Designing a nanobody against the epsilon subunit of ATP synthase

A glutamate with hydrophobic neighbours, among them a phenylalanine and a methionine, marks this site on the epsilon subunit of bacterial F0F1 ATP synthase. The binder is a nanobody of 123 residues.

Target sequence: MLLKLKIADKKKLIFEGETDFCELPAQSGIEGVMPKHVNFISNLVKGLIKYKTDGTIKEIEVLSGGFAEVSNDNVNILLDS

Starting nanobody: QLQLQESGPGLVKPSETLSLTCTVSGGSVSSSGYVWGWIRQPPGKGLEWIGHIFGDDFTSYNPSLENRVTISVDTSKNQFSLKLSSVTAADTAVYYCARAEYSGFTSHAFDVRGQGTLVTVSS

All structures and binding changes here come from computer predictions, not measurements. Residues are numbered sequentially along each chain, without an antibody numbering scheme.

At the start, the binder's CDR2 lays F54 and F58 against target F21, pairs D57 with target K52, and hydrogen-bonds to the glutamate, target E23, through H52 and S60. CDR3 adds Y102 beside E23 and follows the target from S28 to H37. Each round mutates the parent, meaning the best binder design so far.

Round 1. Should I worry that F54M with T106Y might harm binding? Result: Yes, binding is predicted to worsen greatly. In the parent, F54 in CDR2 rests on target F21 and M34, while T106 in CDR3 only grazes target S28, I30 and E31. The variant cannot be placed reliably, so the lost ring and the added bulk both remain suspects.

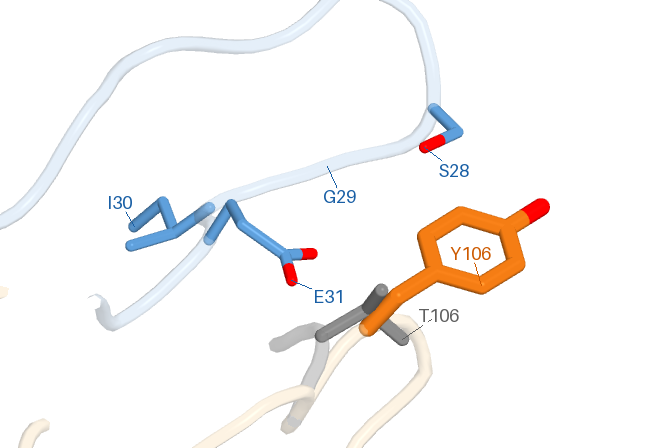
T106Y is shown with the old side chain gray, the new one orange, and target S28, G29, I30 and E31 blue. Only one of the repeated predictions is pictured each time, with dashes for its possible hydrogen bonds; some don't hold up in repeat predictions, and the text doesn't count them.

Round 2. What happens to binding with Y102F and S103Q in CDR3? Result: It likely rises sharply, and both mutations are carried forward. Without its hydroxyl, residue 102 loses a hydrogen bond to target E23, but the ring stays against target F21, E23, G32 and M34 and now reaches V33. Q103 gives up serine's bond to the target M34 backbone and lies along M34 and H37. Better packing may outweigh the lost bonds, though neither mutation can be credited alone.

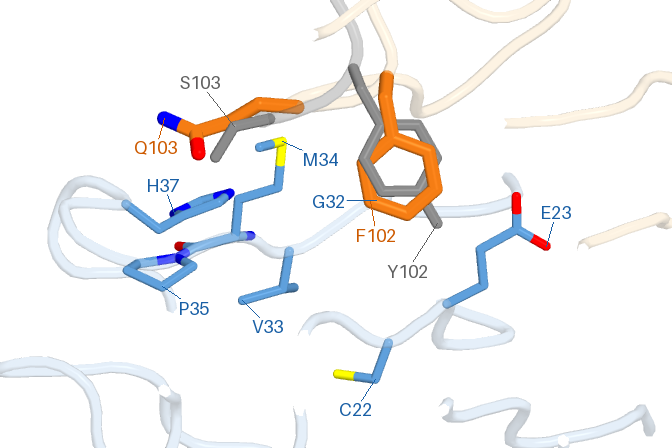
Y102F and S103Q appear with target E23, G32, V33, M34 and H37.

Round 3. Is binding impaired by F102R with T106V? Result: Yes, severely, according to the prediction. R102 still meets target F21 and M34 but lets go of E23, G32 and V33. V106 keeps a backbone hydrogen bond to target I30 and adds packing there. A flexible, charged chain probably replaces the ring poorly, although valine's share is unknown.

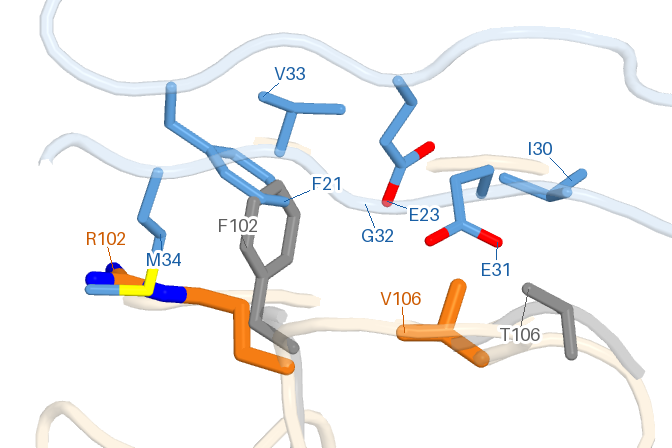
F102R and T106V appear with target F21, E23, I30 and M34.

Round 4. Is F102N with S107L worth making? Result: Probably not; binding is predicted to fall. N102 leaves target F21 and E23 to hydrogen-bond with the backbone of target M34 and P35. L107 loses serine's faint touch on target G29 and I30, and binder G104 loses its backbone bond to target G32. The new polar contacts apparently fail to repay these losses.

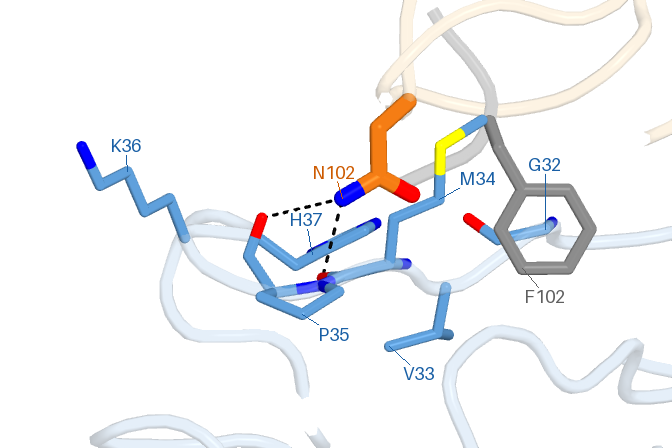
F102N is shown near target M34, P35 and H37, with the old binder laid onto the new pose.

Round 5. Can F102E be regarded as beneficial for engaging the target? Result: No, it is predicted to be highly detrimental. Glutamate gives up the ring's contacts with target F21, G32 and V33 and brings a negative charge close to target E23. Repulsion and lost packing plausibly act together.

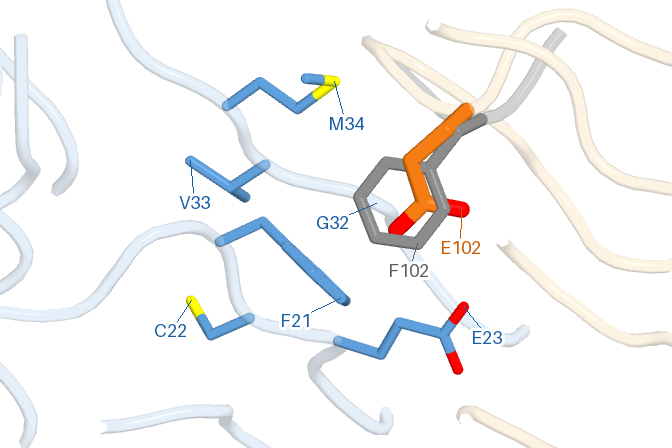
F102E appears with target F21, E23, V33 and M34.

Round 6. Is Q103G a cause for concern? Result: Yes, binding is expected to weaken. Glutamine lies against target M34 and H37, whereas glycine merely brushes target G32 and H37, and binder F105 also slips off target I30. This suggests that the reach of the glutamine side chain is useful.

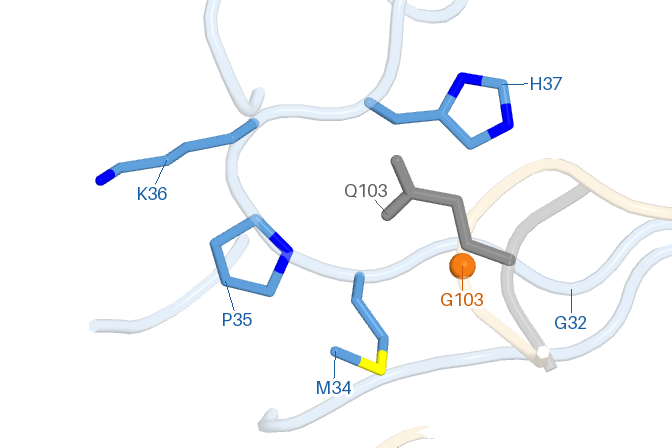
Q103G appears with target G32, M34 and H37.

Round 7. What happens to binding with D57N and F102W? Result: It likely drops steeply. Neutral N57 in CDR2 loses the salt bridge to target K52. W102 retains most of phenylalanine's contacts and hydrogen-bonds to target E23 and the G32 backbone, but no longer meets target V33. The cost could lie in the missing charge, the larger ring or both.

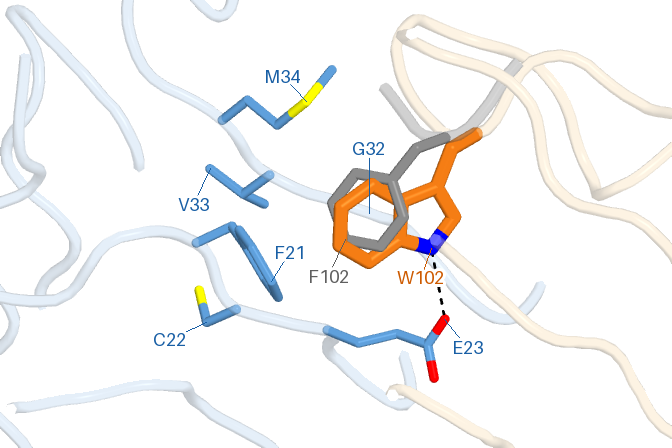
F102W appears with target F21, E23, G32 and M34.

Round 8. Is binding impaired by G55D? Result: Not at all; it is predicted to improve, and D55 joins the parent. Glycine at this CDR2 position has no lasting contact, while aspartate leans on target F21 and forms a salt bridge with target K52. That lysine also pairs with binder D57, so the gain probably comes from flanking its positive charge with acids while adding some packing.

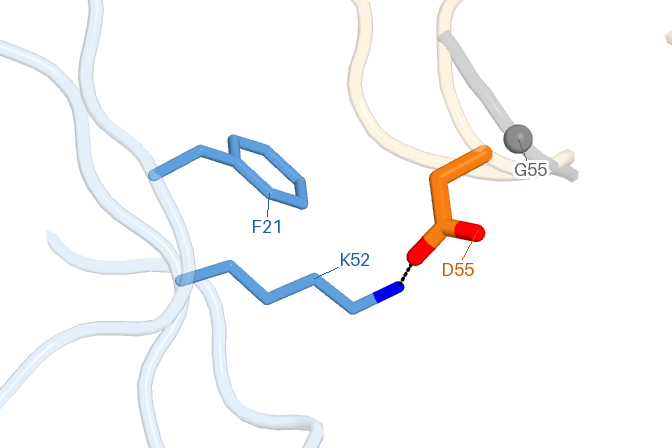
G55D appears with target F21 and K52.

Round 9. Is F105N worth adopting? Result: Not for binding; no real change is expected. This CDR3 residue trades ring contact with target S28 and G29 for a hydrogen bond to the S28 backbone, and binder Q103 stops resting on target M34. Either the trade is even or these contacts matter little.

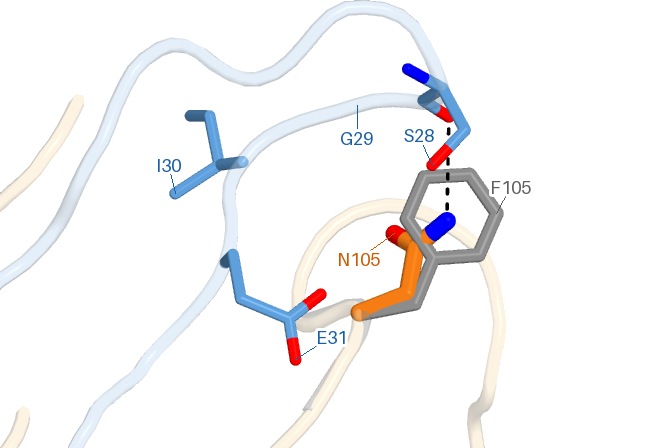
F105N appears with target S28, G29, I30 and E31.

Round 10. Does G104A count as beneficial? Result: No, it is computed to be detrimental. G104 in CDR3 forms a backbone hydrogen bond with target G32, and alanine keeps no stable contact. Binder F105 also shifts from target S28 and G29 to I30. Even a methyl group may prevent the close approach or loop shape that glycine allows.

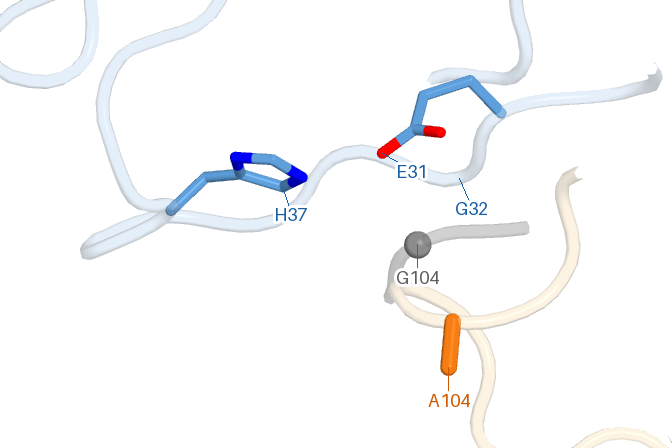
G104A appears with target E31, G32 and H37.

Round 11. Should I worry about F102R on its own? Result: Yes, binding is predicted to be far weaker. The parent's ring nestles among target F21, E23, G32, V33 and M34, and the variant yields no dependable model of the complex. Arginine might seem a natural partner for E23, but opposite charge appears to be no substitute for the ring's fit.

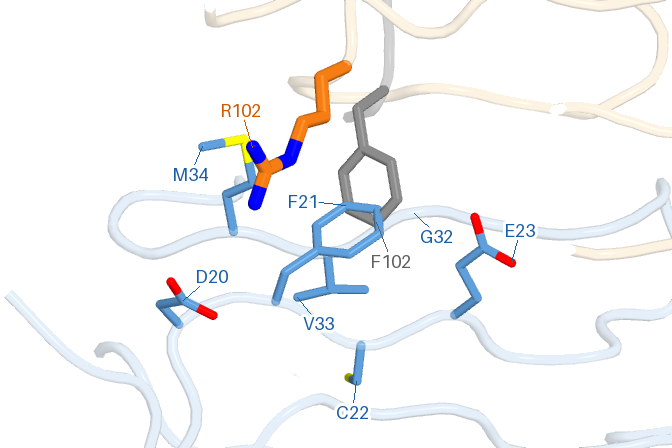
F102R appears with target D20, F21, E23 and M34.

Round 12. What happens to binding in the F105R variant? Result: It likely stays put, and the parent is kept. Arginine holds on to target S28 but loses phenylalanine's contact with target G29. Tolerance of a charge here suggests a position at the rim of the interface, open to water.

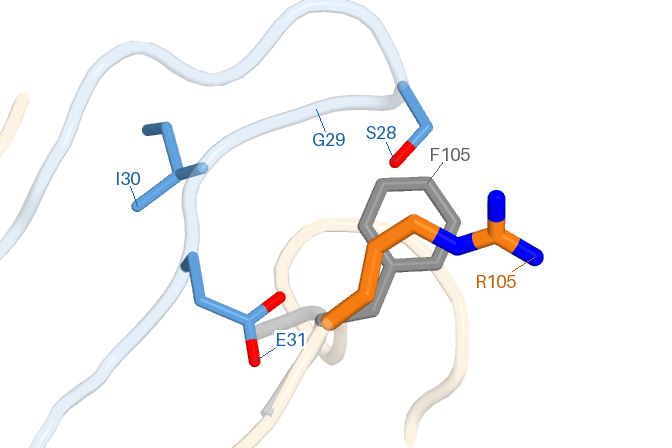
F105R appears with target S28, G29, I30 and E31.

Round 13. Is binding impaired by F54I? Result: Yes, the predicted loss is large. Phenylalanine spans target F21 and M34, but isoleucine reaches only F21. CDR3 also rearranges, gaining bonds to the backbone of target G32 and P35 while binder T106 loses its backbone bond to target I30. Hydrophobicity alone seems insufficient at 54, where the ring's length and flat shape probably matter.

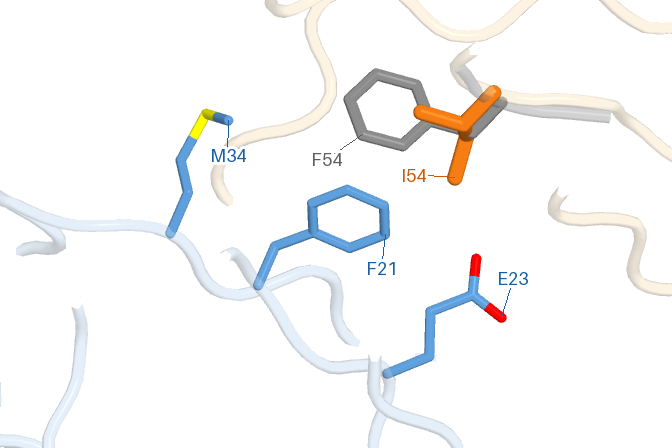
F54I appears with target F21, E23 and M34.

Round 14. Would F105T be worthwhile? Result: Not for binding, which is expected to stay about level, so F105 remains. Threonine leaves target S28, stays against G29 and hydrogen-bonds to E31, while binder Q103 loses its packing against target M34. As with asparagine, new hydrogen bonds here bring no evident advantage.

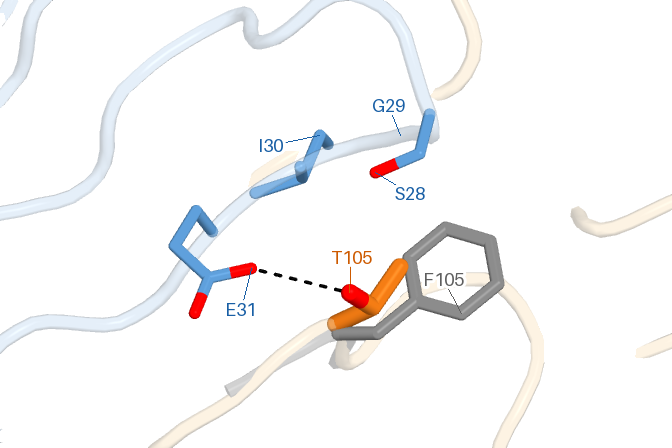
F105T appears with target S28, G29, I30 and E31.

Round 15. Can F58Q with F105T be regarded as beneficial? Result: No, the pair is predicted to be very damaging. In the parent, F58 in CDR2 covers target F21, E23, K50, Y51, K52 and I57, and F105 touches target S28 and G29. No trustworthy arrangement emerges for the variant. Since F105T alone is neutral, the likely cause is replacing the broad ring at 58 with a polar amide.

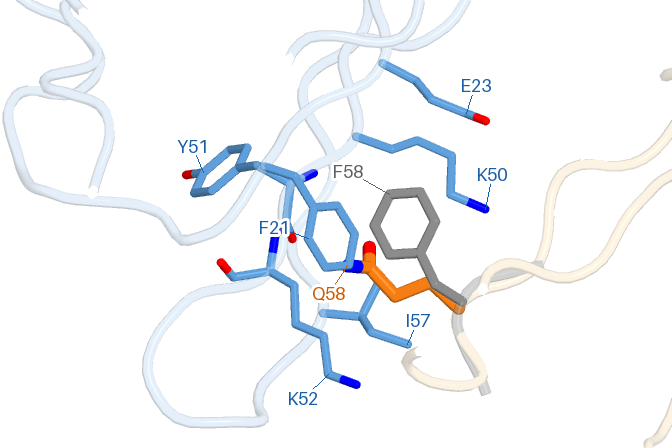
F58Q is shown near target F21, E23, K50 and I57, with the variant laid onto the parent's pose.

Round 16. Is there reason to worry about F54Y with F102N? Result: Yes, modelled binding worsens greatly. Both parental rings press against target F21 and M34, and the mutations make both positions more polar. That plausibly disfavors this hydrophobic patch, but the variant's placement is too uncertain to explain the loss through contacts.

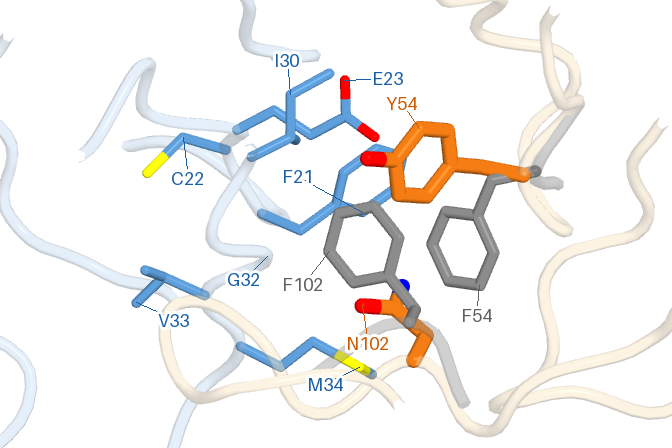
F54Y and F102N are shown near target F21, E23 and M34, with the variant laid onto the parent's pose.

Round 17. How does binding respond to F54S with T59I? Result: It likely goes down a long way. The parent covers target F21 and M34 with F54 and bonds to target K50 through the backbone of T59, while the variant finds no convincing fit. Given F54I, the small serine is the natural suspect, though T59I may contribute.

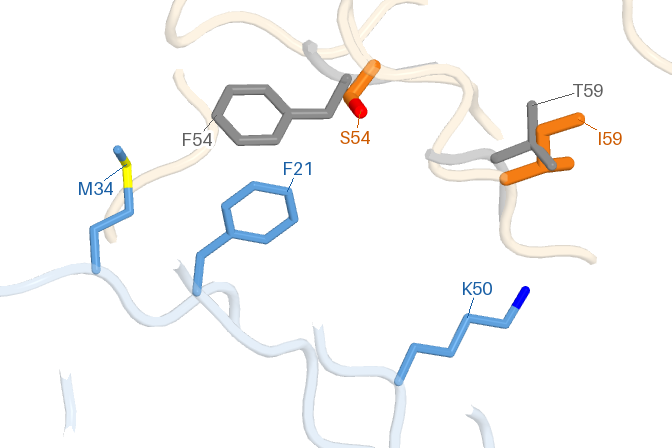
F54S and T59I appear with target F21, M34 and K50.

Round 18. Is binding impaired by D55S with S60G? Result: Yes, a heavy loss is predicted. S55 loses the salt bridge to target K52 and only skims target F21, while G60 lacks the hydroxyl that bonds to target E23. Each mutation removes a polar link from CDR2, and their costs cannot be separated.

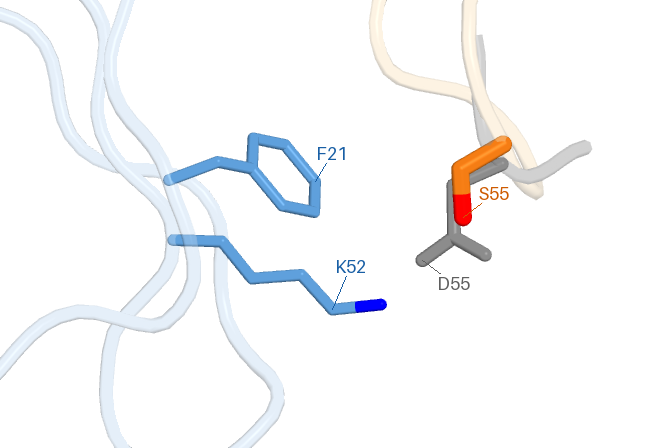
D55S appears with target F21 and K52.

Round 19. Is F102Y with Q103H worth making? Result: Probably not; binding is predicted to fall sharply. Y102 hydrogen-bonds to target E23 and the C22 backbone but loses target V33. H103 gives up glutamine's hold on target M34 and scarcely reaches H37, and binder T106 loses its backbone bond to target I30. The added bonds seem not to compensate, though either mutation could be responsible.

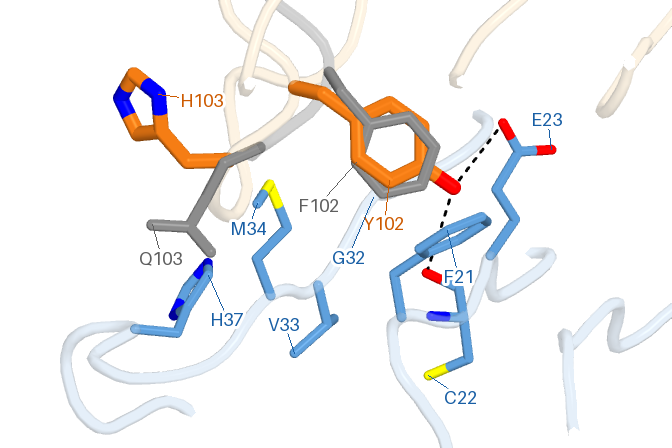
F102Y and Q103H appear with target C22, E23, V33, M34 and H37.

The best design overall is that of round 8, carrying G55D, Y102F and S103Q. It is predicted to bind far better than the start, with moderate confidence in its modelled interface.

Final nanobody: QLQLQESGPGLVKPSETLSLTCTVSGGSVSSSGYVWGWIRQPPGKGLEWIGHIFDDDFTSYNPSLENRVTISVDTSKNQFSLKLSSVTAADTAVYYCARAEFQGFTSHAFDVRGQGTLVTVSS

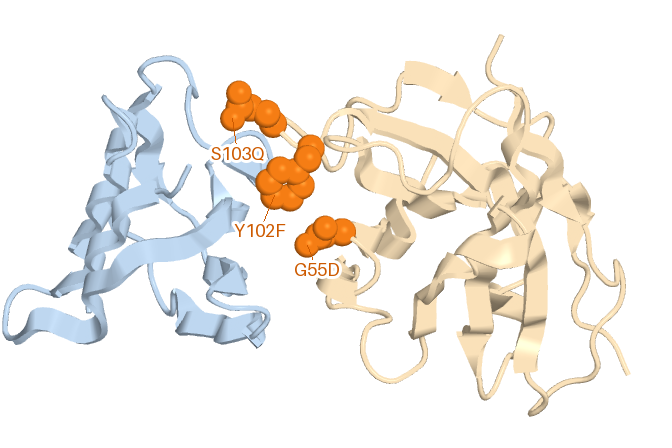
The final complex has the target in pale blue and the binder in pale orange, with the G55D, Y102F and S103Q side chains as orange spheres.

For this target, the predictions favor phenylalanines at binder positions 54, 58 and 102, gathered over target F21, E23 and M34. Around them they favor aspartate at 55 facing target K52, glutamine at 103 along target M34 and H37, and glycine at 104 against the target G32 backbone. Binder D57 and S60 also look worth keeping for their links to target K52 and E23, though that evidence comes from paired mutations. Position 105 accepts aromatic, polar or positively charged side chains with little predicted effect. The predictions argue against either charge at 102, against removing the rings at 54 and 58, and against trading close packing in the core for extra hydrogen bonds.